Editing a nanobody against a NIPSNAP domain protein

Target, a NIPSNAP domain-containing protein from Pseudomonadota: MIVEMRTYSLTPGSVSKWLRLYEEKGFPVHKEILGNLIGYFHTEIGDVNEVIHMWGYESFEDRQQRRAQLAKHADWQAFLADALPILQTQQIKILSCATFSPIR

Starting nanobody, numbered sequentially along the chain: QVQLVESGGGLVQAGGSLRLSCAASGRTFLIYAMGWFRQAQGKEREFVATINLIDGSTYYTNSVKGRFTISRDDATNTVYLQMNSLKPEDTAIYYCAASLSDLIPPGRRLRFMNYWGQGTQVTVSS

Structure prediction before any mutation:
Amino acid sequence: MIVEMRTYSLTPGSVSKWLRLYEEKGFPVHKEILGNLIGYFHTEIGDVNEVIHMWGYESFEDRQQRRAQLAKHADWQAFLADALPILQTQQIKILSCATFSPIR
Amino acid sequence: QVQLVESGGGLVQAGGSLRLSCAASGRTFLIYAMGWFRQAQGKEREFVATINLIDGSTYYTNSVKGRFTISRDDATNTVYLQMNSLKPEDTAIYYCAASLSDLIPPGRRLRFMNYWGQGTQVTVSS
Repeated sequence: MIVEMRTYSLTPGSVSKWLRLYEEKGFPVHKEILGNLIGYFHTEIGDVNEVIHMWGYESFEDRQQRRAQLAKHADWQAFLADALPILQTQQIKILSCATFSPIR
Repeated sequence: QVQLVESGGGLVQAGGSLRLSCAASGRTFLIYAMGWFRQAQGKEREFVATINLIDGSTYYTNSVKGRFTISRDDATNTVYLQMNSLKPEDTAIYYCAASLSDLIPPGRRLRFMNYWGQGTQVTVSS
């Protein structure tokens, strides 16, 4: 399993709006298509205008196929139309699991 | 790692045409979008055109719409910028860029580029 970690910086004060919008319009289709949500977090101390989420995939090819399917989905495109205006920066990391990790 | 190599820049008369190429190599399966940006002397780097590598959709800055066309070769990892009806105002260093993100806010395209080429000079004479 490989893990994709995404870190989003949002317009200041927008975390609650992002989480509400995502839960209502984005999460159902996101979860259905990607399938393996590891965790979805927002920063409590530090960079407080930030969300962090991690997804597991079987391979790079599995990730490519699922994210391509997601990108074409009308419900996802509708979510993005509402959400992208408050997204300021994005960092993406693709991780390999250590042998001792409880998630692997 | 993704490497980007531009080619096709040069000197051209106003009203003329040039075609820029950008060849991507390395872990190119990670790239969701590629595009062109330009920087005129003394100016900030600005967005010109992008292409989404998943669905083929394209976006252009207003000043180049109808004159520039971004495209890709489906058989290779190469993106092109066909520049027609060139104006002296198009004179700049043109940079190829690539994004790892499938989420690129329209007003922040420059900030969402992860890889950059070395740049190629385009000079449009009067």

All structures and binding effects here come from computation, and none has been measured.

Candidate 1 applies p.Leu100Thr/p.Leu103His/p.Arg111Thr/p.Phe112His to CDR3 of the starting nanobody, the initial parent sequence. Leu103 rests against target Tyr8, Leu80, Leu84 and Leu87, and Phe112 covers target Leu87 through Gln90. Leu100 grazes target Arg63 and Ile92, and Arg111 grazes target Gln88. The set is computed to be unfavorable and is dropped. No reliable bound arrangement emerges, possibly because polar histidines are poor substitutes for hydrophobic packing, though no single edit can be blamed.

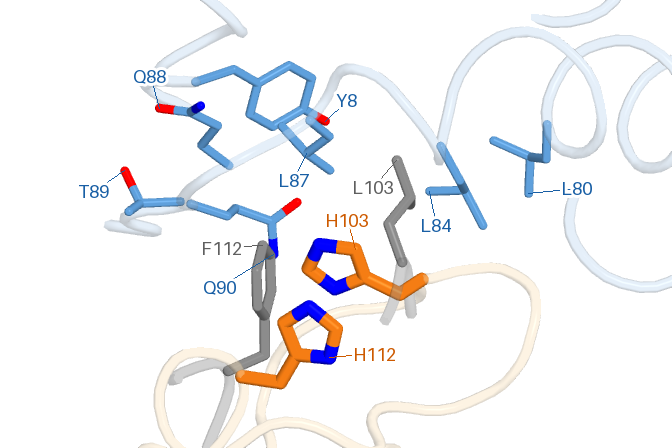
Edits p.Leu103His/p.Phe112His are overlaid on the parent pose near target Tyr8, Leu80, Leu84 and Leu87 through Gln90, with old side chains gray, new ones orange and target residues blue. Here and below, any dashes link polar atoms that lie close in one sampled model; the description keeps to bonds found in a majority of the models.

Candidate 2 makes p.Leu30Gln in CDR1, where leucine lies against Phe60 on a target helix. It is less likely to bind, by the model, and is set aside. The nanobody's placement is uncertain, but an amide may suit the aromatic ring less well than a hydrocarbon does.

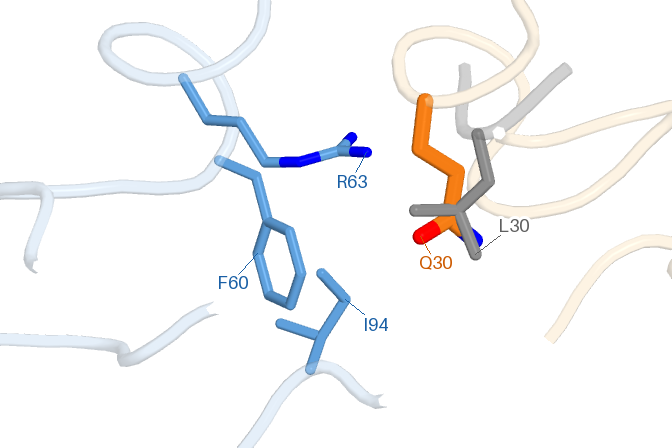
Edit p.Leu30Gln appears with target Phe60, Arg63 and Ile94.

Candidate 3, p.Phe29Leu, changes a CDR1 residue that touches target Phe60 and hydrogen-bonds through its backbone to target Gln64. The edit is predicted to be tolerated, without a gain, so the parent sequence stays. Leucine meets target Glu61 instead, suggesting that the ring is dispensable.

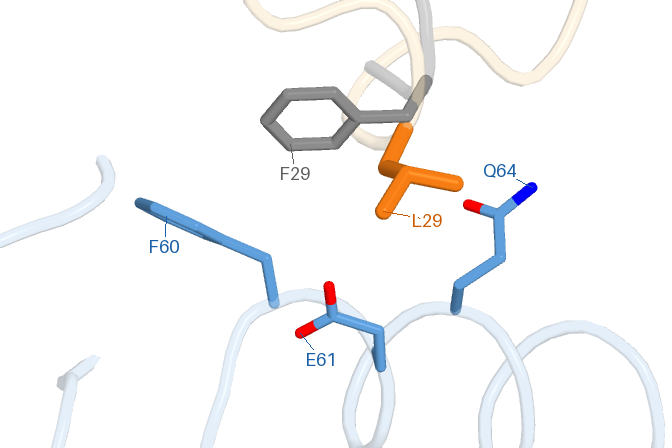
Edit p.Phe29Leu appears with target Phe60, Glu61 and Gln64.

Candidate 4 combines p.Leu30Arg/p.Tyr32Leu/p.Leu100Trp/p.Phe112Tyr. In CDR1, Leu30 and Tyr32 contact target Phe60 and Arg67, respectively. Leu100 skims target Arg63 and Ile92, while Phe112 spans target Leu87 through Gln90. Predicted to be damaging, the combination is discarded. It yields no dependable complex, so contacts cannot separate the effects of added charge and bulk.

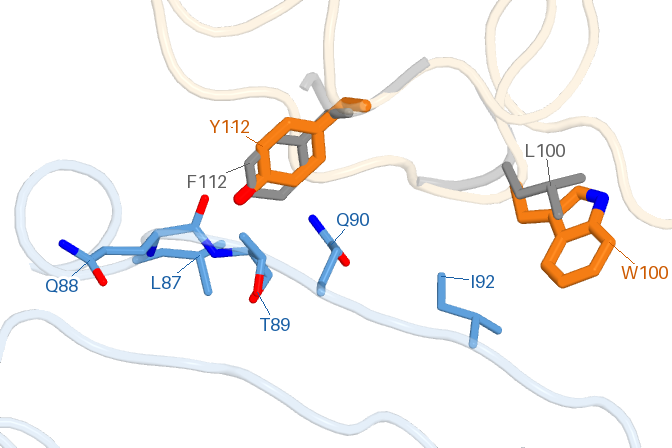
Edits p.Leu100Trp/p.Phe112Tyr appear with target Leu87 through Gln90 and Ile92.

Candidate 5 carries p.Leu30Ile/p.Ile54Leu/p.Leu103Ile/p.Arg108Lys. Leu30 touches target Phe60, and Ile54 in CDR2 touches target Ala68. In CDR3, Leu103 sits among target Tyr8, Leu80, Leu84 and Leu87, and Arg108 leans on target Gln88. This candidate is computed to be strongly favorable and becomes the parent sequence.

Ile30 stays on target Phe60, Leu54 reaches along the target helix to Arg67, Ala68 and Ala71, and Ile103 retains only target Leu80. Lys108 lies against target Leu87 and Gln88, hydrogen-bonding to the former's backbone. Binder Tyr32 gains a hydrogen bond to target Arg63 and contact with target Gln64, and binder Asp55 meets target Lys72. Binder Phe29 loses its backbone bond, and binder Asp102 its salt bridge to target Arg6. These conservative edits plausibly refine shape while preserving chemistry, but their contributions cannot be separated.

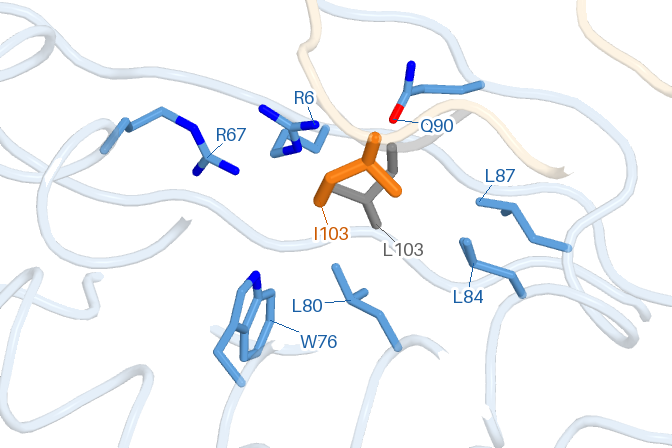
Edit p.Leu103Ile appears with target residues including Trp76, Leu80, Leu84 and Leu87.

Candidate 6 introduces p.Asp55Ser in CDR2, where aspartate rests against target Lys72. The edit is predicted to be advantageous and joins the parent sequence. Serine contacts target Ala71, and the backbone of binder Ile103 gains a hydrogen bond to target Gln90. Binder Leu100 loses a backbone bond to target Arg63, and binder Asp102 its salt bridge to target Arg67. A small neutral side chain may fit this end of the helix better, even with a lysine nearby.

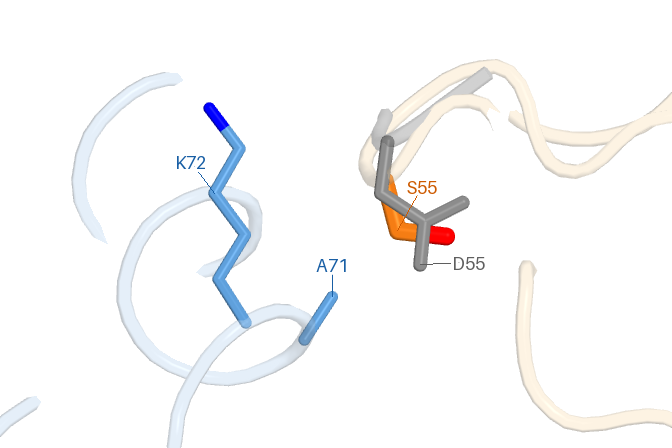
Edit p.Asp55Ser appears with target Ala71 and Lys72.

Candidate 7, p.Phe112Asp, replaces the ring lying across target Leu87, Gln88, Thr89 and Gln90. By the model it is far less likely to bind, and it is dropped. Aspartate touches only target Gln90, hydrogen-bonding to its backbone. Binder Pro105 and Lys108 lose their hold on target Leu87, although polar contacts form elsewhere. Lost coverage of the strand and the cost of desolvating a charge are plausible causes.

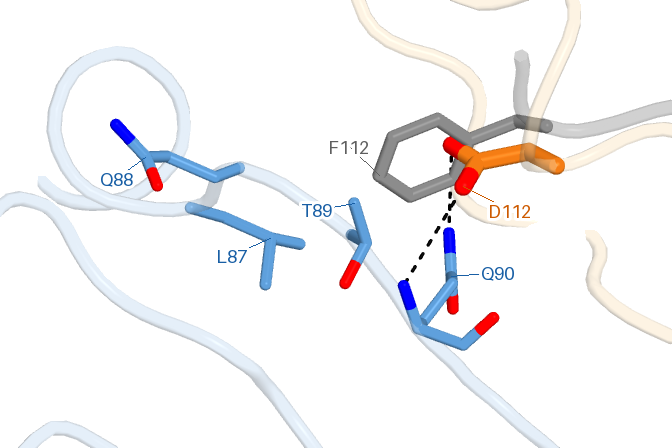
Edit p.Phe112Asp appears with target Leu87 through Gln90.

Candidate 8 makes p.Tyr32Leu. The tyrosine hydrogen-bonds to target Arg63 and lies along target Arg63, Gln64 and Arg67. The edit is computed to be neutral and is not retained. Leucine touches just target Arg63, which gains hydrogen bonds to the binder backbone at Ile30 and Leu100. These may offset the missing ring and the lost bond from binder Ile103 to target Gln90.

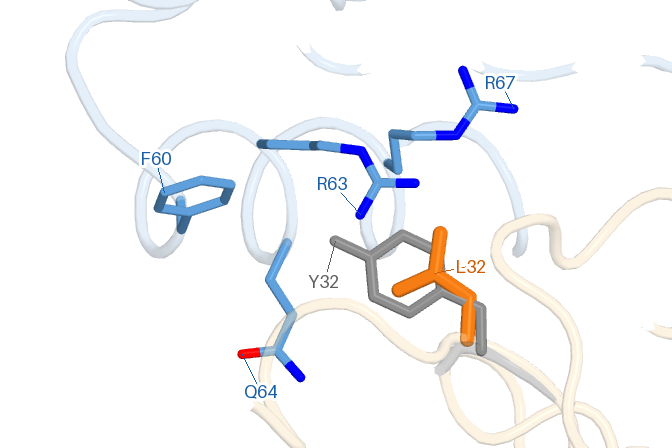
Edit p.Tyr32Leu appears with target Phe60, Arg63, Gln64 and Arg67.

Candidate 9 combines p.Phe29Tyr/p.Leu100Ile/p.Arg111Thr/p.Phe112Ala. Phe29 and Leu100 contact target Phe60 and Ile92, respectively. Arg111 now hydrogen-bonds to the target backbone at Gln88, within the stretch that Phe112 covers. The result is computed to be unfavorable, leaving the parent sequence unchanged. Tyr29 and Ile100 keep their partners, but Thr111 and Ala112 make no lasting contact, and binder Lys108 loses its hydrogen bond. A looser grip on the strand is the likely explanation.

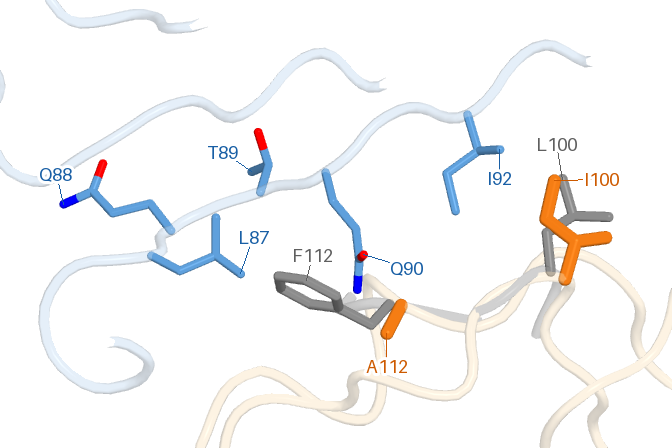
Edits p.Leu100Ile/p.Phe112Ala appear with target Leu87 through Gln90 and Ile92.

Candidate 10, p.Phe112Asn, changes the ring over target Leu87 through Gln90 to an amide. It is about as likely to bind, by the model, and phenylalanine stays. Asparagine hydrogen-bonds to the target backbone at Gln88 and Gln90, and to that Gln90 side chain. Binder Lys108 loses its hydrogen bond, while binder Pro106 reaches target Leu84. Neutral hydrogen bonding along the strand can apparently replace aromatic packing.

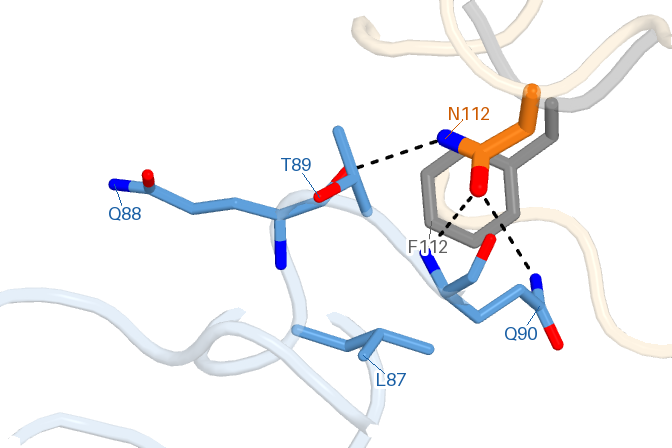
Edit p.Phe112Asn appears with target Leu87 through Gln90.

Candidate 11 introduces p.Tyr32Met where the ring meets target Arg63, Gln64 and Arg67. It is predicted to be tolerated, with no advantage, and is not adopted. Methionine only brushes target Arg63 and Gln64, while binder Asp102 regains its salt bridge to target Arg67 and binder Pro106 meets target Leu84. As with leucine, contacts elsewhere may compensate.

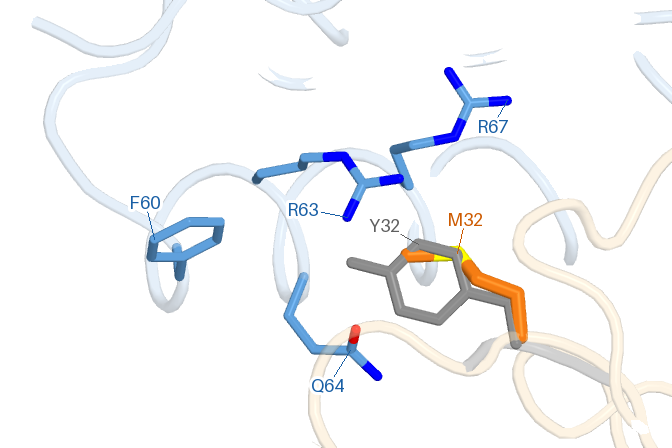
Edit p.Tyr32Met appears with target Phe60, Arg63, Gln64 and Arg67.

Candidate 12 carries p.Tyr32Leu/p.Leu54Phe/p.Leu100Phe/p.Arg111Asp. Tyr32 and Leu54 line the target helix between Arg63 and Ala71, Leu100 touches target Ile92, and Arg111 bonds to the backbone of target Gln88. The set is predicted to be severely damaging and is discarded. Leu32 contacts target Arg63 and Arg67, and Phe54 shifts to target Gln64 and Ala68. Phe100 keeps target Ile92 and bonds through its backbone to target Arg63. Asp111 disengages, and binder Lys108 loses its hydrogen bond. Since p.Tyr32Leu alone is neutral, the larger rings or the charge reversal seem the likelier causes.

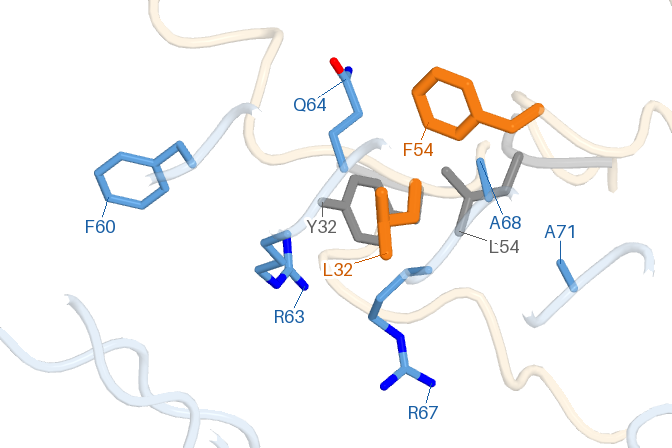
Edits p.Tyr32Leu/p.Leu54Phe appear with target Phe60, Arg63, Gln64, Arg67, Ala68 and Ala71.

Candidate 13 makes p.Phe112Ile at the residue spanning target Leu87 through Gln90. It is computed to be strongly unfavorable and is dropped. Isoleucine scarcely reaches target Gln90, and binder Pro105 leaves target Leu84. Hydrophobicity alone seems insufficient, since this branched side chain offers neither phenylalanine's flat face nor asparagine's hydrogen bonds.

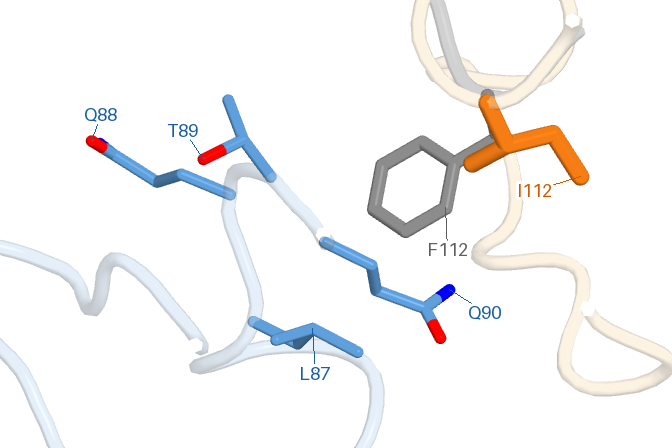
Edit p.Phe112Ile appears with target Leu87 through Gln90.

Candidate 14 applies p.Leu100Phe/p.Ile104Glu/p.Arg111Ser/p.Phe112Leu to CDR3. Leu100 contacts target Ile92, Ile104 grazes target Leu84, and Arg111 and Phe112 hold the target strand around Gln88. The model makes this candidate much less likely to bind, so the parent sequence stands. No trustworthy placement results. Weakened strand contacts or a charge beside the target's leucines might contribute.

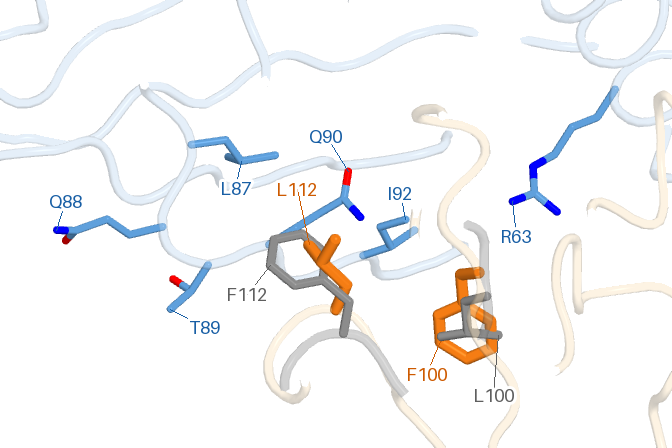
Edits p.Leu100Phe/p.Phe112Leu appear with target Arg63, Leu87 through Gln90 and Ile92.

Candidate 15 combines p.Ile30Phe/p.Ser55Asp/p.Ser101Leu/p.Lys108Ser. Ile30 has no persistent partner in the parent sequence, and Ser55 touches target Ala71. In CDR3, Ser101 hydrogen-bonds to target Gln90, and Lys108 to the backbone of target Leu87. Predicted to be highly damaging, the edits are set aside. The complex is too uncertain to read, though removing hydrogen-bonding groups and undoing p.Asp55Ser could both matter.

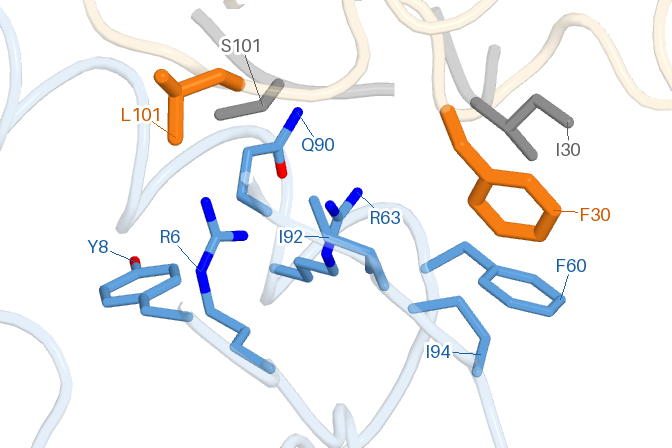
Edits p.Ile30Phe/p.Ser101Leu appear with target residues including Tyr8, Phe60, Arg63 and Gln90.

Candidate 16 carries p.Leu100Lys/p.Ser101Ile/p.Arg111Tyr/p.Phe112Ser. The old residues meet, in order, target Ile92, Gln90, the Gln88 backbone and Leu87 through Gln90. The combination is computed to be very unfavorable and is not kept. New contacts cannot be assigned, but exchanging polar and nonpolar character along the strand may mismatch several sites at once.

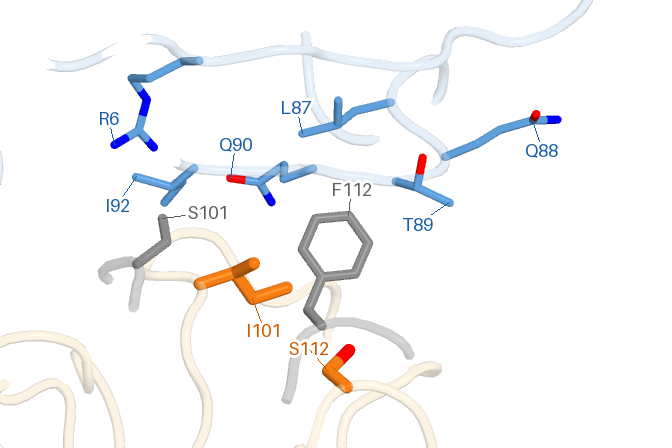
Edits p.Ser101Ile/p.Phe112Ser appear with target Arg6, Leu87 through Gln90 and Ile92.

Candidate 17 makes p.Tyr32Phe/p.Leu54Ser/p.Ser55Asp/p.Lys108Arg. Tyr32 hydrogen-bonds to target Arg63, Leu54 covers target Arg67, Ala68 and Ala71, Ser55 touches that same Ala71, and Lys108 bonds to the backbone of target Leu87. It is less likely to bind, by the model, and is dropped. Phe32 keeps the ring's packing and Arg108 rests on target Gln88, but both hydrogen bonds disappear. Ser54 only skims target Ala68, and Asp55 finds no stable partner. These losses probably outweigh new backbone bonds from CDR1.

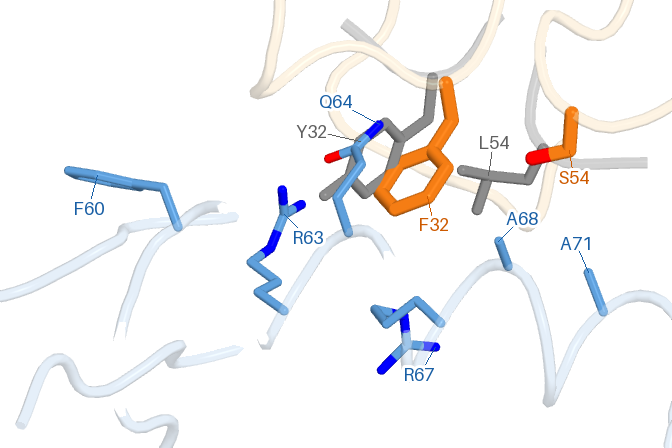
Edits p.Tyr32Phe/p.Leu54Ser appear with target Phe60, Arg63, Gln64, Arg67, Ala68 and Ala71.

The best design overall is candidate 6, which carries p.Leu30Ile/p.Ile54Leu/p.Asp55Ser/p.Leu103Ile/p.Arg108Lys and is predicted to be far more likely to bind than the start.

Final sequence: QVQLVESGGGLVQAGGSLRLSCAASGRTFIIYAMGWFRQAQGKEREFVATINLLSGSTYYTNSVKGRFTISRDDATNTVYLQMNSLKPEDTAIYYCAASLSDIIPPGKRLRFMNYWGQGTQVTVSS

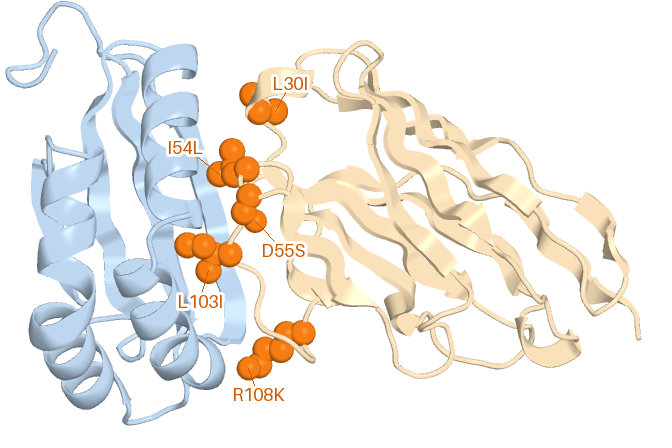
The final complex shows the target in pale blue and the binder in pale orange, with side chains that differ from the start as orange spheres.

The predictions favor a binder whose CDR3 follows the target from Leu87 to Ile92. Binder position 112 does best with phenylalanine's flat ring or asparagine's neutral amide. Around it, the confidently modelled final interface uses hydrogen bonds from binder Ser101, Lys108, Arg111 and the Ile103 backbone. Nonpolar binder Leu100, Ile103 and Pro105 cover target Ile92, Leu80, Leu84 and Leu87. Those of these neighbors that were edited changed only in groups, so their individual requirements are less certain.

Along the target helix, the predictions favor small, neutral serine at binder position 55 and, on grouped evidence, leucine at 54 and an aliphatic residue at 30. Binder positions 29 and 32 are more permissive, both accepting leucine and 32 also methionine. The predictions argue against aspartate or isoleucine at 112, glutamine at 30, aspartate at 55, and replacing several strand contacts together. Salt bridges from binder Asp102 are a poor guide, since each improvement loses one and several poorer candidates regain one.